# Mutating a minibinder against a bacterial peroxiredoxin

A helical proline, flanked by threonine and glycine, marked the binding site on the target, a bacterial thioredoxin-dependent peroxiredoxin.

Target sequence: MAILNVGDDAPSFELDTDAGERVSSRALQGKPIVLFFYPKDDTPGCTIECKEFRDAKASFEQRAFVFGISPDDVASHQAFRDKYALNFPLLSDPGHQVAEAFGVWAERKPGSFGILRTTFIIDQGKVIRVFEGVKPEGHAAEVLAALP

Starting minibinder, 64 residues: DMSFDELLELILAKAAEKRAKYPEWSNEMIWEFNEDELENHYYRDLPTPELWDRFMAEFRRRFP

Computed backbone of the complex, before any changes:
Amino acid sequence: MAILNVGDDAPSFELDTDAGERVSSRALQGKPIVLFFYPKDDTPGCTIECKEFRDAKASFEQRAFVFGISPDDVASHQAFRDKYALNFPLLSDPGHQVAEAFGVWAERKPGSFGILRTTFIIDQGKVIRVFEGVKPEGHAAEVLAALP
Amino acid sequence: DMSFDELLELILAKAAEKRAKYPEWSNEMIWEFNEDELENHYYRDLPTPELWDRFMAEFRRRFP
Repeated sequence: MAILNVGDDAPSFELDTDAGERVSSRALQGKPIVLFFYPKDDTPGCTIECKEFRDAKASFEQRAFVFGISPDDVASHQAFRDKYALNFPLLSDPGHQVAEAFGVWAERKPGSFGILRTTFIIDQGKVIRVFEGVKPEGHAAEVLAALP
Repeated sequence: DMSFDELLELILAKAAEKRAKYPEWSNEMIWEFNEDELENHYYRDLPTPELWDRFMAEFRRRFP
């Protein structure tokens, strides 16, 4: 399964957030979508990444919808949000179906599948930027710099 | 592409960098962060579960 490329149609998604709200990608209009896939709530790397997006909220909020997404369930996302005062929605993909559609569900160690840390910028239903092999430190800033 | 020992020295260097940057992190947090690095970037260099487990054991032993 290959990661989506720039120019590809972005798969639609409809997932629950950490707040228990249902988000449909089809209903998101007027701004690009930043969708950052991370492996697991409340681990050091994912926490750095999410805290940096949290701290950049003011810079993003008029420029893009920002979502973190992982296979963790809503309860896990809620706890993670509360622990670190995260201020953007976390999407729950517990069957990893959305991750598979974006091509980011892959073997990360022998015999074990997980999320490749990958960020997409989606505009008008098209992938306009892909960040593969994401390093958590500095990532929110590089995404912000890449917004149209 | 990288031998076991070469990768171990690389990961030990990255771990030392994180200890310097986040002095409040426990050893377990540094190990977990660097295992995530390994999973995300160096998976192919440790192609069997036995080699993976041996690597992580040796990393933790060398970075107490």

Every structure and every effect on binding was a computational prediction, and nothing was measured.

At the start, binder Tyr22, Trp25, Met29, Glu32 and Phe33 covered the patch around target Pro44 and Ile48. Acidic residues on binder helix 2 faced target Arg108, Lys109 and Arg117, while helix 1 lysines paired with target Glu137. Each design was made from the template, meaning the best sequence so far. Residues below belong to the binder unless assigned to the target.

## Design 1

The predicted change in binding for p.Lys21Met + p.Glu37Phe was negligible, and the template stayed. Methionine gave up the salt bridge from Lys21 to target Glu137, and Tyr22 lost its hydrogen bond to that residue. Position 37 only grazed target Lys135 in either form. The contacts did not explain why the losses were tolerated.

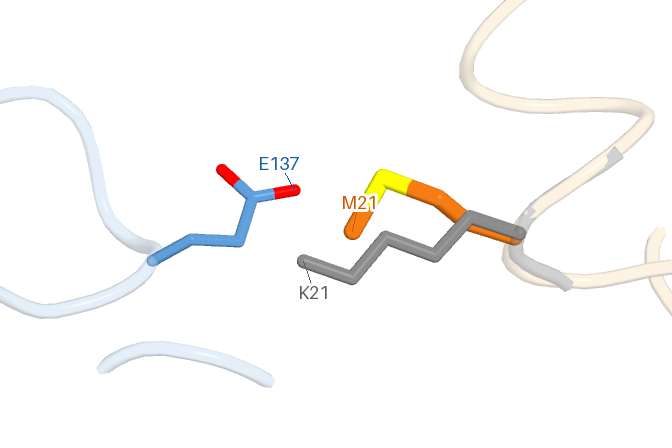
p.Lys21Met beside target Glu137, with the old side chain gray, the new one orange and the target blue. These views use one predicted model apiece and draw its polar contacts as dashes; some don't hold up in repeat predictions, and the text doesn't count them.

## Design 2

Taken as a pair, p.Met29Phe + p.Glu32Thr appeared to disfavor predicted binding and was dropped. Both positions still lay against target Pro44, but the shorter Thr32 no longer reached target Thr43. Tyr43 also stopped packing against target Glu107 and Lys109. Either the added bulk or threonine's poor fit to helices could have contributed.

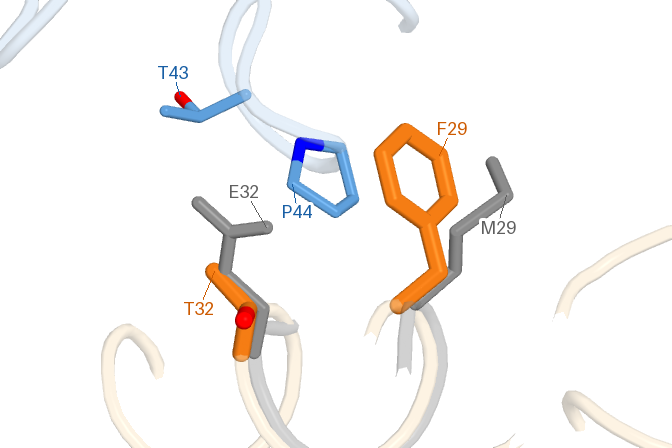
p.Met29Phe + p.Glu32Thr with target Thr43 and Pro44.

## Design 3

What p.Glu32Met + p.Thr48Val produced was weaker modelled binding, so the template stood. Glu32 had rested on target Thr43 and Pro44, and loop residue Thr48 had brushed target Pro110. The mutant could not be placed reliably on the target, leaving no new contacts to interpret.

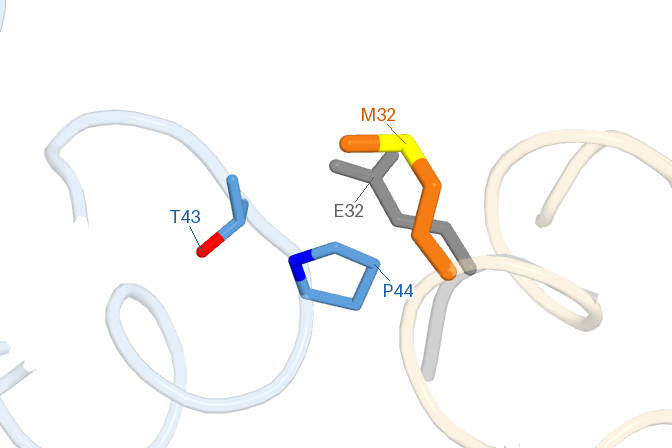
p.Glu32Met with target Thr43 and Pro44.

## Design 4

For p.Glu39Gln + p.Asn40Thr + p.Tyr43Ala, the computed change in binding was an increase, and this became the template. On helix 2, Gln39 kept its packing against target Arg108 and Lys109 but gave up the salt bridge to the arginine. Asn40 had hydrogen-bonded to the backbone of target Arg117, whereas Thr40 bonded to target Arg108 and lay against target Gly133. Ala43 shed the tyrosine's hydrogen bond and packing along target Glu107 to Lys109. The threonine's contacts may have outweighed these losses, although no mutation was tested alone.

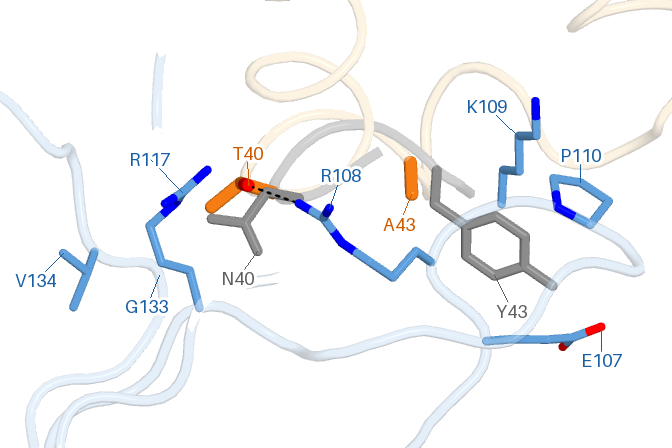
p.Asn40Thr + p.Tyr43Ala with target Glu107 to Pro110, Arg117, Gly133 and Val134.

## Design 5

Together, p.Met29Leu + p.Glu32Asp appeared to disfavor predicted binding strongly and was discarded. Both residues still touched target Pro44, but Asp32 fell short of target Thr43, and Asp36 lost its backbone hydrogen bond with target Arg108. Branched leucine may have fitted the proline less well than flexible methionine.

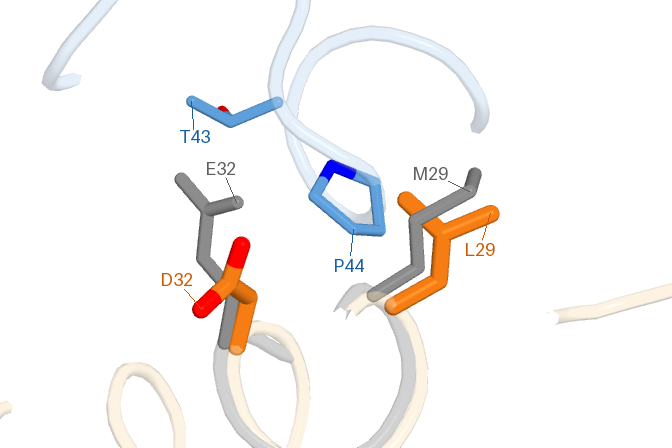
p.Met29Leu + p.Glu32Asp with target Thr43 and Pro44.

## Design 6

The result of p.Met29Gln + p.Thr40Asp was essentially unaltered modelled binding, and the template was kept. Gln29, unbranched like methionine, stayed on target Pro44. Asp40 exchanged the threonine's contacts for salt bridges to target Arg108 and Arg117, while Asp36 lost its backbone hydrogen bond. Gains and losses may have cancelled.

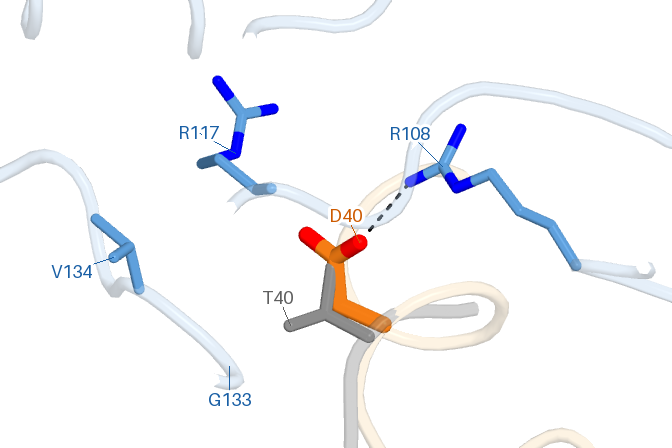
p.Thr40Asp with target Arg108, Arg117, Gly133 and Val134.

## Design 7

The predicted change for p.Glu32Asp + p.Asp36Leu was a large decrease in binding, and neither was retained. No dependable binding arrangement emerged. In the template, Glu32 had met target Thr43 and Pro44, and Asp36 had paired with target Arg108 and Arg117. Leucine cannot form those salt bridges, a plausible cause of the decline.

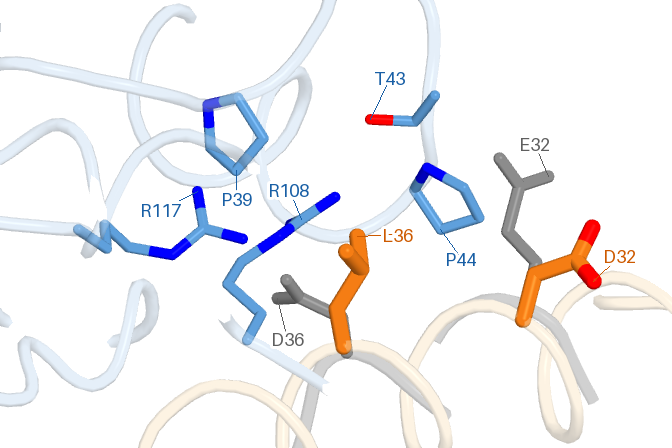
p.Glu32Asp + p.Asp36Leu with target Pro39, Thr43, Pro44, Arg108 and Arg117.

## Design 8

In combination, p.Pro49Val + p.Pro64Gln appeared to favor computed binding, and both entered the template. Val49 on helix 3 sat against target Pro110, as the proline had, and position 64 made no lasting target contact before or after. The contacts offered no explanation, though replacing prolines may have let the backbone settle differently.

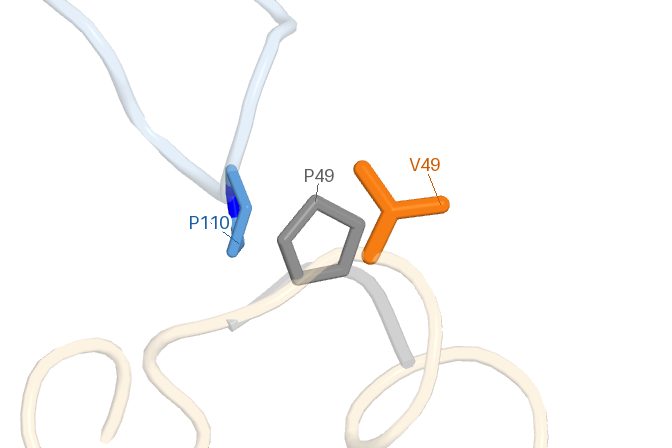
p.Pro49Val with target Pro110.

## Design 9

What p.Glu32Arg + p.Glu35Ile produced was much weaker predicted binding, leaving the template unchanged. Arg32 kept target Pro44 but lost target Thr43. Isoleucine removed the salt bridge from Glu35 to target Lys109, and Gln39 also left that lysine. Losing two acids and adding a positive charge probably suited this basic surface poorly.

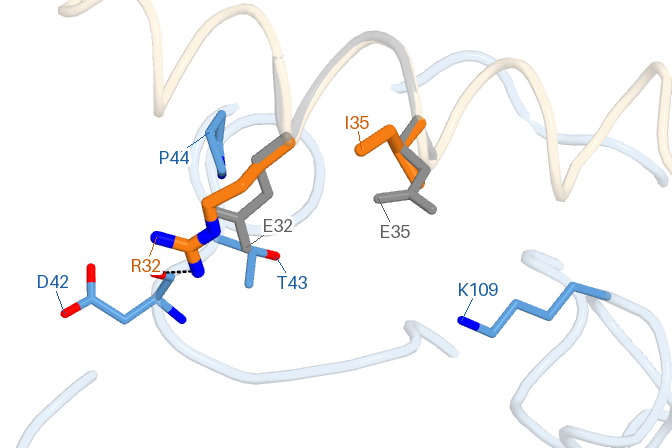
p.Glu32Arg + p.Glu35Ile with target Asp42, Thr43, Pro44 and Lys109.

## Design 10

For p.Glu35Val + p.Pro47Asn, modelled binding showed a large decrease, and the design was set aside. Again the salt bridge to target Lys109 vanished, along with the packing of Gln39 there. Loop position 47 merely skimmed target Pro110 in both forms. The repeated pattern suggested that the acid at position 35 mattered.

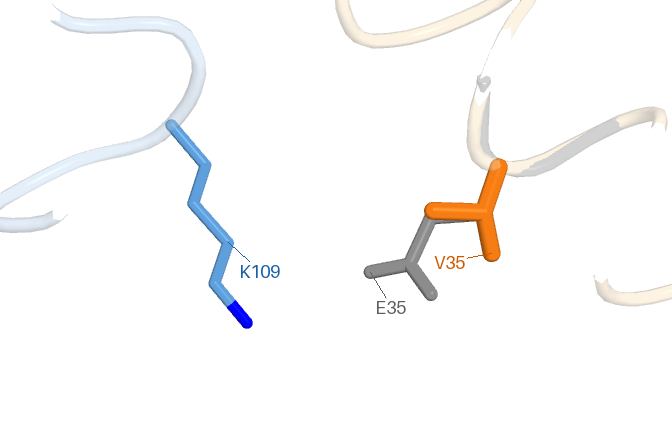
p.Glu35Val with target Lys109.

## Design 11

Taken together, p.Tyr22Phe + p.Phe33Leu appeared to disfavor computed binding sharply and was not kept. Phe22 stayed on target Ile48 but lacked the hydroxyl to bond with target Glu137, and Lys18 lost its salt bridge there. Leu33 retained target Pro44 and Ile48 but not target Gly45. A flat ring may cover the space over a glycine better than leucine does.

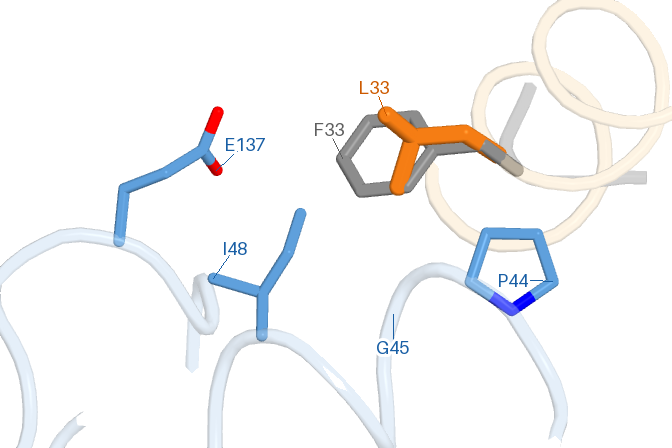
p.Phe33Leu with target Pro44, Gly45, Ile48 and Glu137.

## Design 12

The outcome of p.Trp25Ala + p.Glu37Asp was far weaker predicted binding, so the template held. Alanine could not replace the loop tryptophan's cover over target Pro44 and Ile48. The shorter Asp37 lost a salt bridge that Glu37 made with target Lys135 in this template. Uncovering the nonpolar patch seemed the likelier cost.

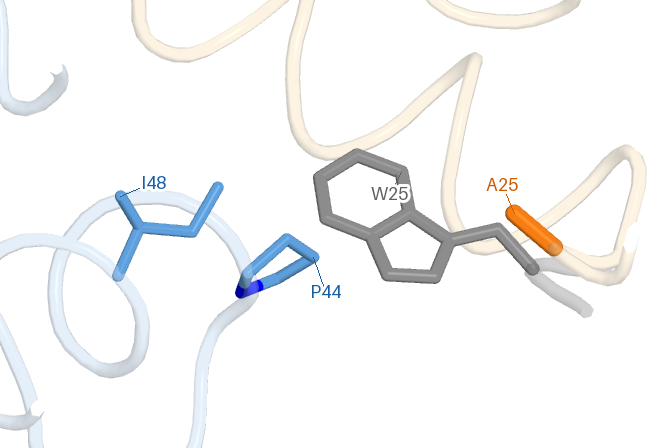
p.Trp25Ala with target Pro44 and Ile48.

## Design 13

The computed change in binding for p.Pro47Met + p.Thr48Val was a decrease, and both were dropped. Where Pro47 had only brushed target Pro110, methionine packed against target Glu107, Lys109 and Pro110. Position 48 stayed marginal, and Gln39 gained a hydrogen bond to target Arg108. These added contacts did not account for the decline, which might reflect a less rigid loop.

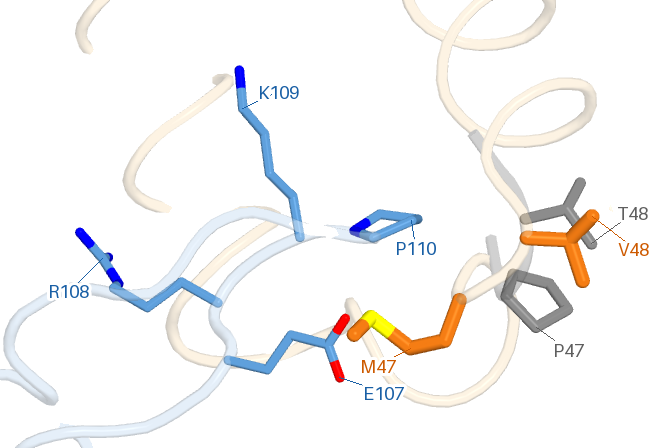
p.Pro47Met + p.Thr48Val with target Glu107 to Pro110.

## Design 14

As a pair, p.Glu32Ser + p.Pro47Trp appeared to disfavor modelled binding and was not adopted. Trp47 spread across target Glu107 to Pro110, and Gln39 again bonded to target Arg108. The small Ser32, however, lost target Thr43 and scarcely reached target Pro44. Extra loop contact apparently brought too little benefit, if any.

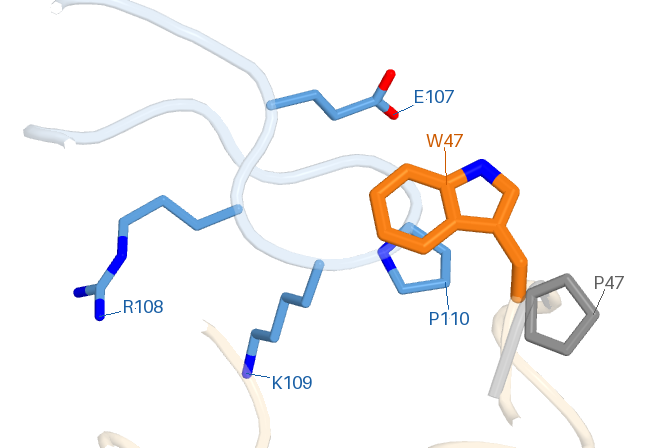
p.Pro47Trp with target Glu107 to Pro110.

## Design 15

What p.Glu37Lys + p.Val49Ala produced was weaker predicted binding, and the template remained. Lys37 lost the salt bridge to target Lys135, although the like-charged Lys14 also ceased to sit near that residue. Ala49 hardly reached target Pro110, so losing the valine's packing may have contributed.

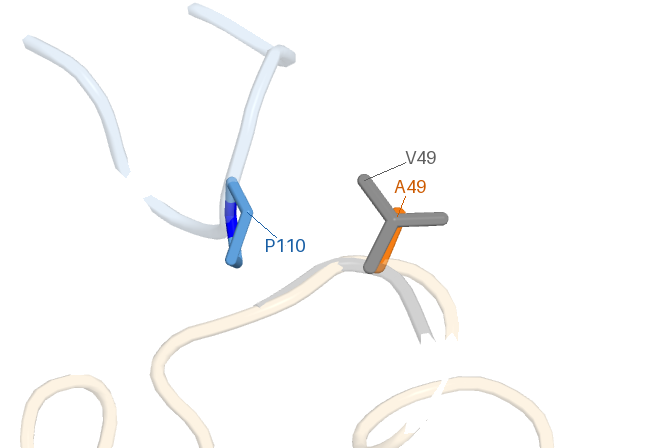
p.Val49Ala with target Pro110.

## Design 16

For p.Tyr22Arg + p.Glu32Leu + p.Ala43Ile, computed binding fell steeply, and none was carried forward. Arg22 lost the hydrogen bond to target Glu137 and most contact with target Ile48. Leu32 kept only target Pro44, while Ile43 gained packing against target Arg108 and Lys109. The salt bridges of Lys21 and Glu35 disappeared, as did the packing of Met29, suggesting a broadly disturbed interface.

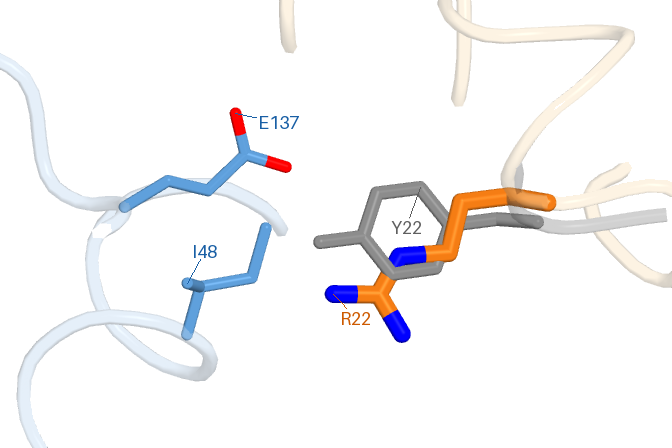
p.Tyr22Arg with target Ile48 and Glu137.

## Design 17

Jointly, p.Glu32Asp + p.Glu37Val appeared to favor predicted binding, and this became the template. Asp32 kept target Pro44 but not target Thr43, Val37 gave up the salt bridge to target Lys135, and Asp36 lost its backbone hydrogen bond. Lys14 no longer lay near target Lys135, possibly easing repulsion, although the same relief accompanied a decline in design 15. The contacts thus left the gain largely unexplained. Asp32 had also featured in designs 5 and 7, so those declines probably depended on its partner mutations or on the earlier template.

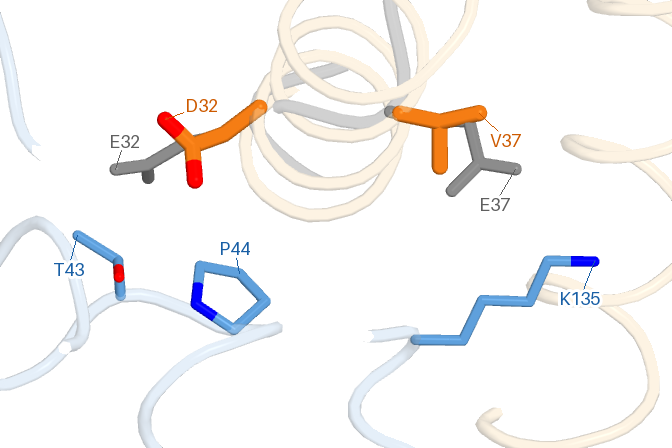
p.Glu32Asp + p.Glu37Val with target Thr43, Pro44 and Lys135.

## The final design

Design 17 was the best overall, with far better predicted binding than the start and a confidently modelled interface. It carried p.Glu32Asp + p.Glu37Val + p.Glu39Gln + p.Asn40Thr + p.Tyr43Ala + p.Pro49Val + p.Pro64Gln.

Final sequence: DMSFDELLELILAKAAEKRAKYPEWSNEMIWDFNEDVLQTHYARDLPTVELWDRFMAEFRRRFQ

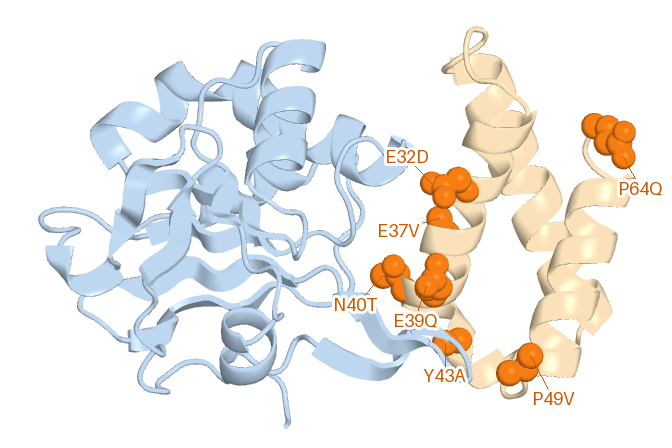
The final complex, with the target pale blue, the binder pale orange and side chains that differ from the start as orange spheres.

## What the target wants from a binder

The predictions favored aromatic cover over target Pro44, Gly45 and Ile48, supplied by Trp25, Phe33 and Tyr22, with an unbranched residue at position 29 and an acid at 32. Around that patch they favored complementary charge: Glu35 for target Lys109, Asp36 for target Arg108 and Arg117, and Lys18 and Lys21, joined by the Tyr22 hydroxyl, for target Glu137.

The best design also placed polar Gln39 and Thr40 at target Arg108, His41 at target Gly133 and Lys135, and nonpolar Val49 and Trp52 at target Pro110. It needed neither a large residue at position 43 nor a salt bridge from 37.

The predictions disfavored designs that removed the aromatic rings, put hydrophobic residues at 35 or 36, or replaced Pro47, even when the replacement touched more of the target. Because mutations always came in groups, each of these positional preferences remained an inference.